Designing a minibinder for a Mucilaginibacter nuclear transport factor 2 family protein

The starting design is a 63-residue minibinder that lays its second helix and its N-terminal loop against the target, a nuclear transport factor 2 family protein from Mucilaginibacter. All structures and binding effects described here are computed predictions, not laboratory measurements.

Target: MSKKEQSEVLIAEHFKLLNDHNLKALTQQYATTASISSSEWNGIAIGPAGADQIFHLEFYKSPDAKYLVDNIINNDSTLVVQYDVVGLRDINNGNTRYDLRKCSVFKIDSNLIVNEATYANPLFYHNGN

Starting design: QSNAMFNFKSEEEVFQFAADELKEFAEEVEEAEEVDEEEVAEELEDLLRYLLYAYLFYLQNNQ

Modelled complex:
């Protein structure tokens, strides 16, 4: 299996684990020194412990959150994934539902995530809901 | 509409949030007709980790 194919398998599993809210397996995908960042917050989360923090917060706050992959662009060791996160809850506004459009840039080495940078925008729905 | 995760304006707000969540949890356990100690322990661990992580997140975002 090529390095490109291995990375695609890892990231496909990543989104499966996100949708299962499988925190333990999800954190095991991260290298010990992985750096995790997002436009949604300041700073950098580090490694499996950092992933545990970020995803536990999201899953506990938003137990119905789902991750709907739209597009994957693979350039060997770098993958760019565009996806929607639906069913999030806003604890600052009475747990009202909101959805985000996200783009995450993953860097993979030795079948582990070593870098993840996420960029998020609110989803604005037309009449259809 | 700031940070979708949390919008705490002070350490006191984080403490108050934690106190309210713990009080609610305690009331739910007290009102339960039957208590499964193992399930309560797991739920409490999840809640405590959630509250710890919320506080740490606040510190990282409010140097």
């Amino acid at each position: 299996m090529s390095k490109k194919e291995q990375s695609e398998v890892l990231i496909a599993e990543h989104f499966k684990l996100l949708n299962d809210h499988n925190l333990k397996a999800l954190t095991q995908q991260y290298a010990t020194t992985a750096s995790i960042s997002s436009s949604e917050w300041n700073g950098i989360a580090i490694g499996p412990a950092g992933a545990d923090q970020i995803f536990h917060l999201e899953f506990y706050k938003s137990p119905d959150a789902k991750y709907l992959v739209d597009n994957i662009i693979n350039n060997d060791s770098t993958l760019v994934v565009q996806y929607d996160v639906v069913g999030l809850r806003d604890i600052n506004n009475g747990n009202t539902r909101y959805d985000l459009r996200k783009c995450s840039v993953f860097k993979i080495d030795s079948n582990l995530i070593v870098n993840e940078a996420t960029y998020a925008n609110p989803l604005f729905y037309h009449n259809g809901n | 509409q700031s940070n979708a995760m949390f919008n705490f304006k002070s350490e006191e707000e984080v403490f108050q949030f934690a106190a309210d969540e713990l009080k609610e949890f305690a009331e739910e356990v007290e009102e339960a007709e039957e208590v499964d100690e193992e399930e309560v322990a797991e739920e409490l661990e999840d809640l405590l980790r959630y509250l710890l992580y919320a506080y740490l997140f606040y510190l990282q975002n409010n140097q």

Along the binder's second helix, Asp46, Leu47, Tyr50 and Tyr53 cover a target helix that presents His56, Leu57 and Tyr60, and Arg49 forms a salt bridge with target Asp52. Further on, binder Phe57 meets target Trp41, Ile54 and Leu57, and binder Asn61 hydrogen-bonds to the backbone of target Asn42. In the binder's loop, Met5 and Phe6 also lean on target Leu57, while Phe6 and the first helix's Phe17 contact target Ile91. Each trial modifies the best design so far, called the parent sequence, and is compared with it.

1. Is F57H predicted to improve binding, or is it a liability? It's a liability, and the parent sequence stays. Binder Phe57 rests against hydrophobic target residues Trp41, Ile54 and Leu57, whereas the histidine variant cannot be placed reliably. A smaller, more polar ring may suit that patch less well.

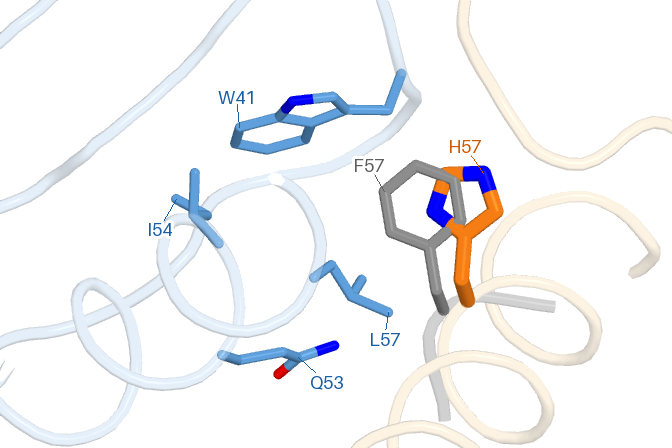
F57H near target Trp41, Ile54 and Leu57, with the old side chain gray, the new one orange and target residues blue. Dashes in these pictures mark polar contacts in a single prediction; the description keeps to bonds found in a majority of the models.

2. Is the predicted effect of F57E on affinity positive, negative, or null? About null, so the replacement is not kept. Glutamate only grazes target Leu57, and binder Asn61 loses its hydrogen bond to target Asn42, while the backbone of binder Met5 gains one to target Asn92. That gain may compensate, but polarity alone evidently cannot explain the histidine result.

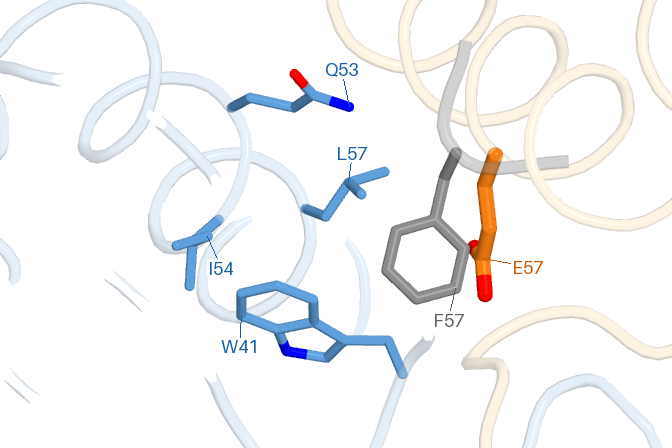
F57E beside target Trp41, Gln53, Ile54 and Leu57.

3. Is the N61Q variant predicted to bind the target more strongly? Yes, and it becomes the parent sequence. Glutamine keeps the hydrogen bond to the backbone of target Asn42 and adds contact with target Trp41, although binder Asp46 loses its packing against target His56. The extra methylene plausibly extends the side chain's reach while preserving its amide.

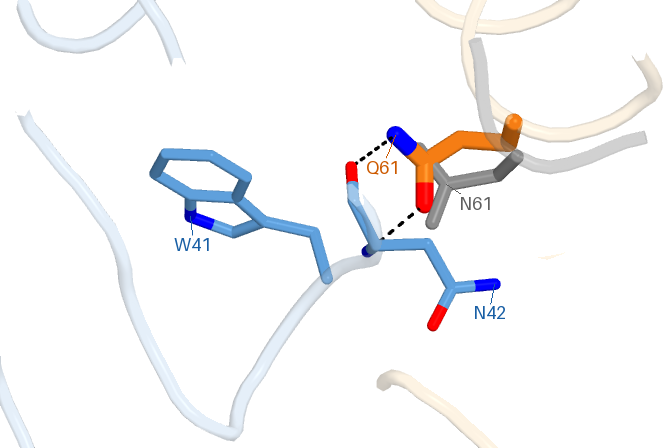
N61Q beside target Trp41 and Asn42.

4. Is N3Y+R49Y+F57Y expected to improve binding, or is it a liability? It's a large liability and is dropped. In the parent sequence, binder Asn3 hydrogen-bonds to target Glu40, binder Arg49 pairs with target Asp52, and binder Phe57 covers the hydrophobic patch. The variant has no dependable placement. Tyrosine cannot form the salt bridge, but no single replacement can be blamed.

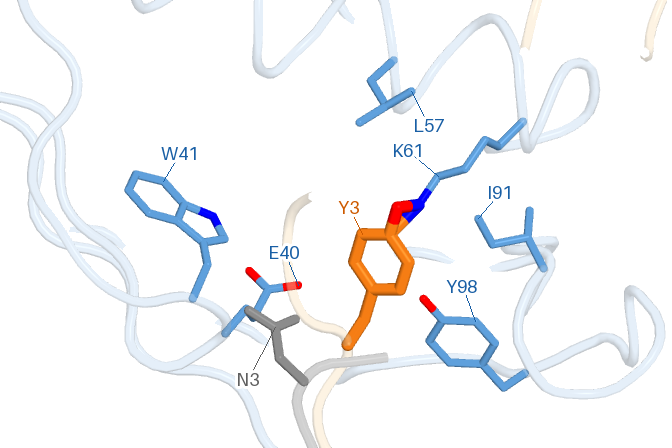
N3Y, with target residues including Glu40, Trp41 and Tyr98.

5. Is the computed effect of N7S+A54V+Q61N on affinity positive, negative, or null? Roughly null, and the parent sequence stands. Binder Ser7 adds a hydrogen bond to target Asn92, and binder Val54, like alanine, only brushes target Leu57. Binder Asn61 gives up target Trp41 but adds a hydrogen bond to target Asn42. Elsewhere, binder Glu21 gains a salt bridge to target Lys61, and binder Phe57 loses target Ile54. Gains and losses may cancel.

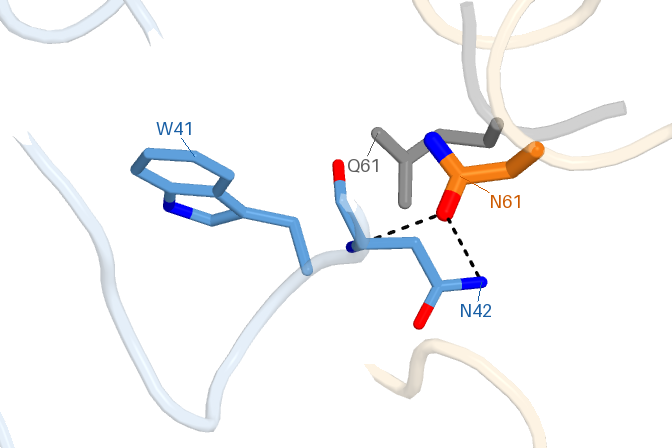
Q61N beside target Trp41 and Asn42.

6. Is the F17S variant predicted to bind more strongly? No, it appears to bind far more weakly, so Phe17 stays. This binder ring lies against target Ile91, and with serine the binder's position becomes uncertain. A small polar side chain probably cannot replace that hydrophobic contact, and the ring may also support the binder's own fold.

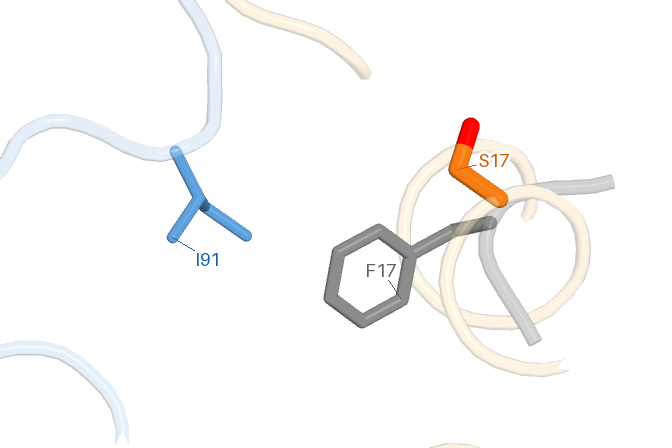
F17S near target Ile91, overlaid on the pose of the parent sequence.

7. Does F17N+Y53E+L56Y improve predicted binding, or is it a liability? It's a severe liability and is discarded. The variant, which has no reliable pose, lacks both the ring contacting target Ile91 and the tyrosine spanning target Asp52, Gln53, His56 and Leu57. Binder Leu56 has little contact to lose. Glutamate near target Asp52 may also be repelled, though these effects cannot be separated.

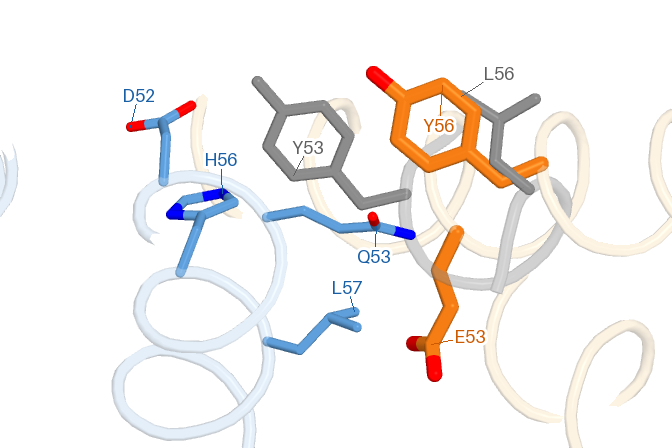
Y53E+L56Y near target Asp52, Gln53, His56 and Leu57, overlaid on the pose of the parent sequence.

8. Is the modelled effect of M5Q on affinity positive, negative, or null? Negative, so the parent sequence is unchanged. Binder position 5 trades nonpolar contact with target Leu57 for a backbone hydrogen bond to target Lys61, and the backbone of binder Tyr50 gains one to target His56. Here those bonds apparently do not repay the lost packing.

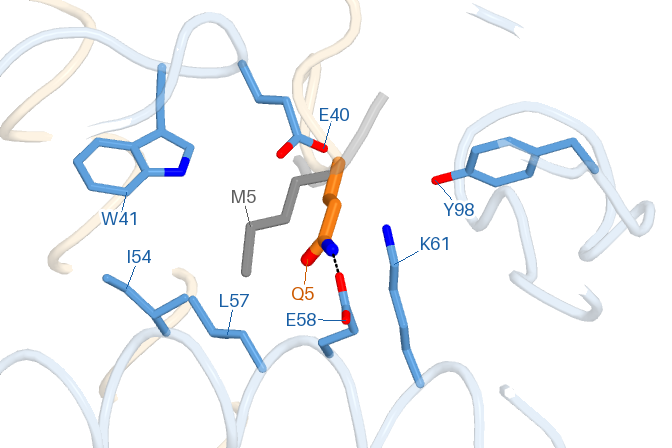
M5Q, with target residues including Trp41, Leu57 and Lys61.

9. Is the Q61R variant predicted to bind more strongly? No, it appears much weaker and is set aside. Binder Gln61 fits against target Trp41 and Asn42, but the arginine variant cannot be positioned with confidence. Its longer, charged side chain may fit this target loop poorly.

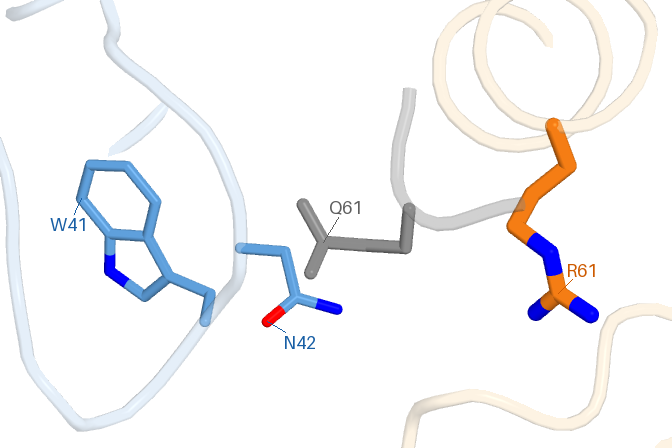
Q61R near target Trp41 and Asn42, overlaid on the pose of the parent sequence.

10. Is S2F predicted to improve binding, or is it a liability? It improves binding and joins the parent sequence. Binder Ser2 has no consistent partner, whereas phenylalanine settles against target Leu100 and Pro122. The ring probably helps by covering nonpolar surface that serine leaves unused.

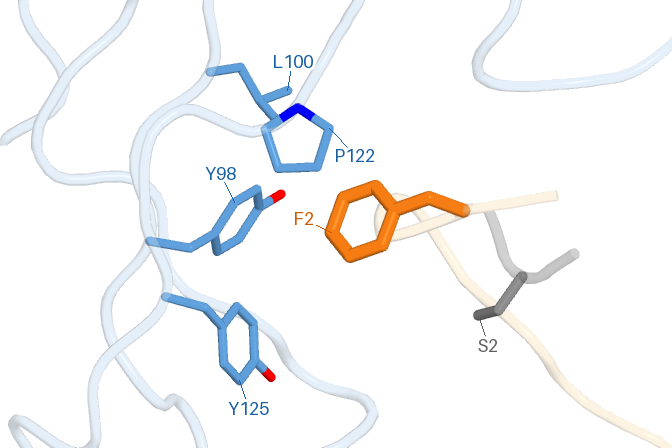
S2F beside target Tyr98, Leu100, Pro122 and Tyr125.

11. Is the predicted effect of Q61E on affinity positive, negative, or null? Strongly negative, so glutamine remains. Glutamate still hydrogen-bonds to target Asn42, and binder Gln60 now does too. However, the contact with target Trp41 disappears, and binder Phe57 loses target Ile54. The asparagine variant in trial 5 shares those losses without the penalty, so the new charge may matter.

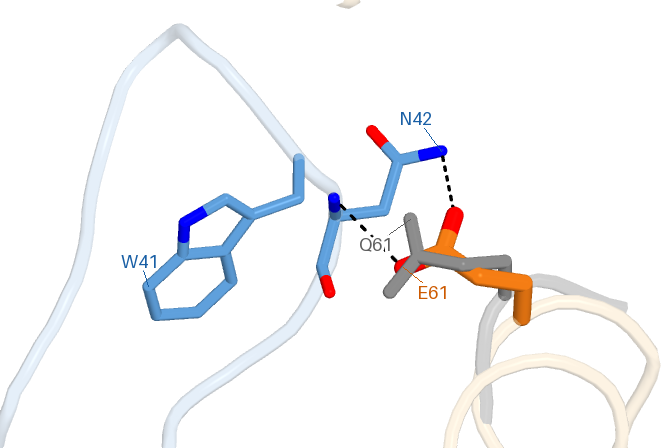
Q61E beside target Trp41 and Asn42.

12. Is the Y53I variant expected to bind more strongly? No, it appears far weaker and is not kept. Binder Tyr53 hydrogen-bonds to target Asp52 and lies across target Gln53, His56 and Leu57, while isoleucine leaves the complex ill defined. This shorter, branched side chain likely replaces neither the broad ring nor its hydroxyl.

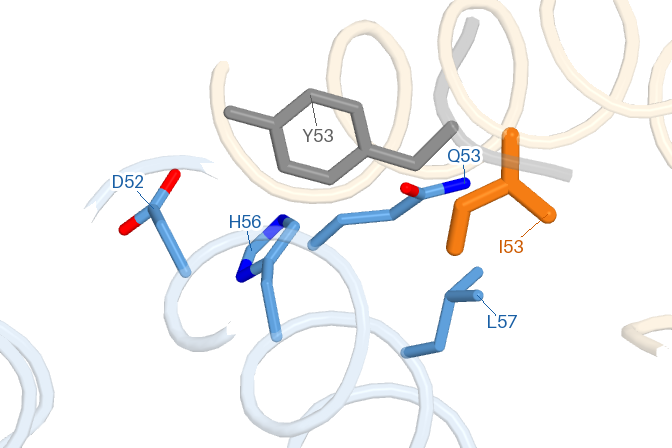
Y53I near target Asp52, Gln53, His56 and Leu57, overlaid on the pose of the parent sequence.

13. Does Q1N+M5Q+K9E improve modelled binding, or is it a liability? It improves binding, and all three replacements carry forward. Binder position 5 leaves target Leu57 to rest against target Lys61 and hydrogen-bond to target Asp90 and the Ile91 backbone. Binder position 1 still only skims the target, position 9 still lacks a steady partner, and binder Asn7 loses its backbone bond to target Asn92. Gln5 has partners it lacks in trial 8, but this trial alone cannot assign credit.

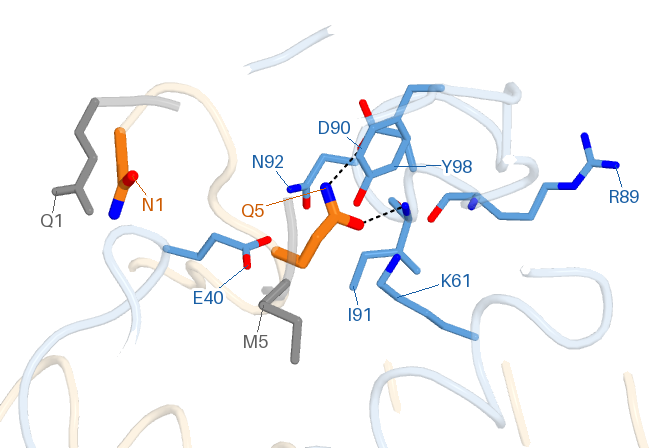
Q1N+M5Q, with target residues including Glu40, Lys61, Asp90 and Ile91.

14. Is the computed effect of Q5M on affinity positive, negative, or null? Negative, so binder Gln5 stays. Methionine regains target Leu57, and binder Asn7 recovers its bond to target Asn92, but the hydrogen bonds to target Asp90 and Ile91 vanish. This reversal isolates a benefit from glutamine. The contrast with trial 8 suggests that it depends on the intervening replacements at binder positions 1, 2 or 9.

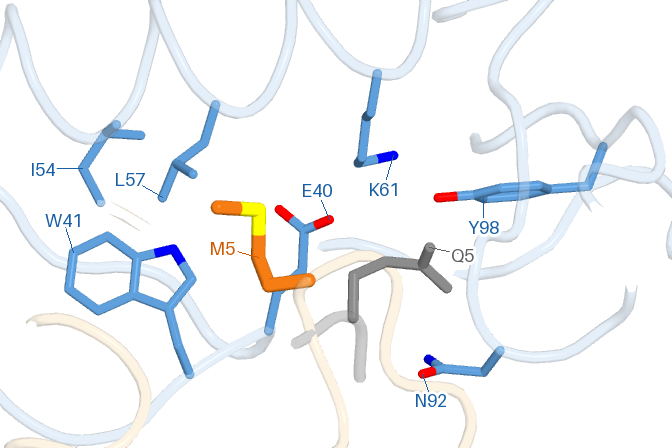
Q5M, with target residues including Leu57, Lys61 and Asn92.

15. Is the Q61L variant predicted to bind more strongly? No, it appears to bind far more weakly and is dropped. Leucine still touches target Asn42, but loses both the hydrogen bond to its backbone and the contact with target Trp41. Nonpolar bulk seems a poor substitute for the amide.

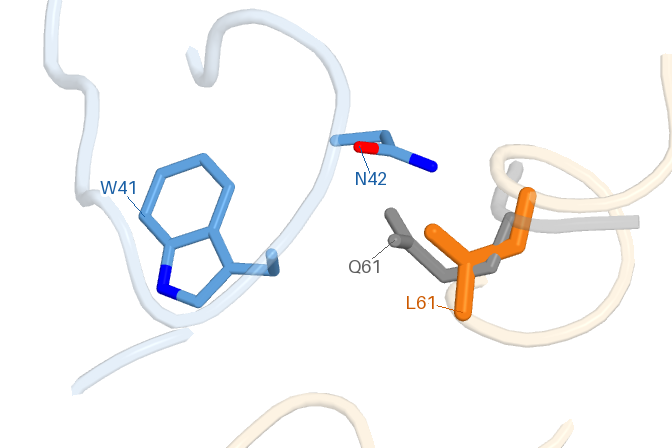
Q61L beside target Trp41 and Asn42.

16. Is N3E+N7S+L47M expected to improve binding, or is it a liability? It's a large liability, and the parent sequence holds. Binder position 3 loses its glancing contacts, binder Ser7 gains a backbone hydrogen bond to target Asn92, and binder Met47 meets target Tyr60 as leucine does. Repulsion between binder Glu3 and target Glu40 is possible, but the contacts do not explain so large a drop.

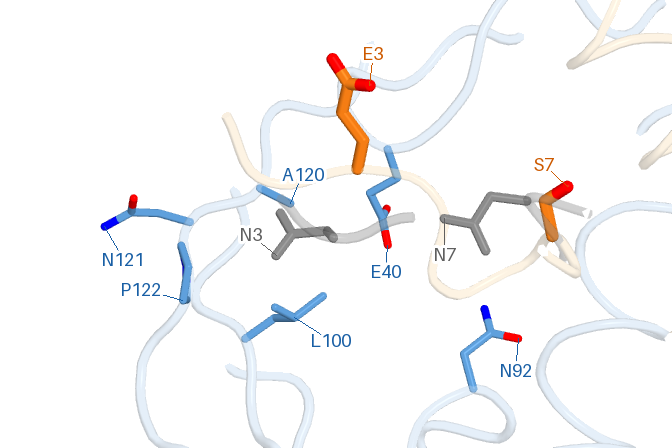
N3E+N7S, with target residues including Glu40, Asn92 and Pro122.

The best design comes from trial 13. It carries Q1N+S2F+M5Q+K9E+N61Q, has a confidently modelled interface, and is predicted to bind far better than the starting design.

Final design: NFNAQFNFESEEEVFQFAADELKEFAEEVEEAEEVDEEEVAEELEDLLRYLLYAYLFYLQQNQ

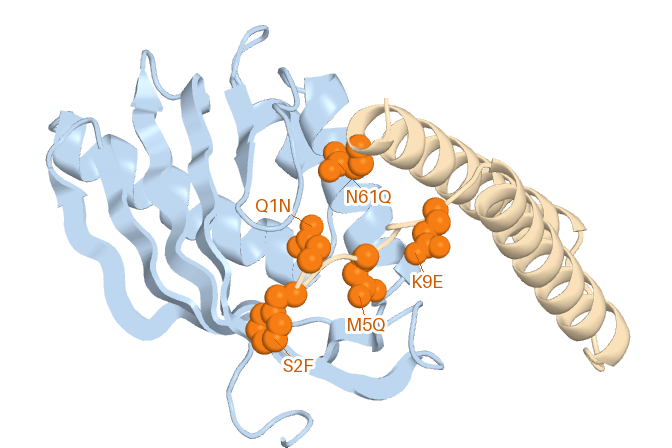
The final complex, with the target pale blue, the binder pale orange and side chains that differ from the start as orange spheres.

The predictions favor a binder that covers the target helix from Asp52 to Lys61 and reaches the loops on either side. They favor tyrosine at binder position 53 against that helix, phenylalanine at 17 against target Ile91, and a neutral amide at 61, preferably glutamine, against target Trp41 and Asn42. Binder Phe6, Arg49 and Tyr50 also line the interface, though none is tested alone. In the binder's loop, the predictions favor phenylalanine at position 2, near target Pro122, and glutamine at 5 when it can reach target Asp90 and Ile91.

They argue strongly against serine at binder position 17, isoleucine at 53, and arginine, glutamate or leucine at 61. Position 57 is less clear, since histidine is disfavored while glutamate roughly matches phenylalanine.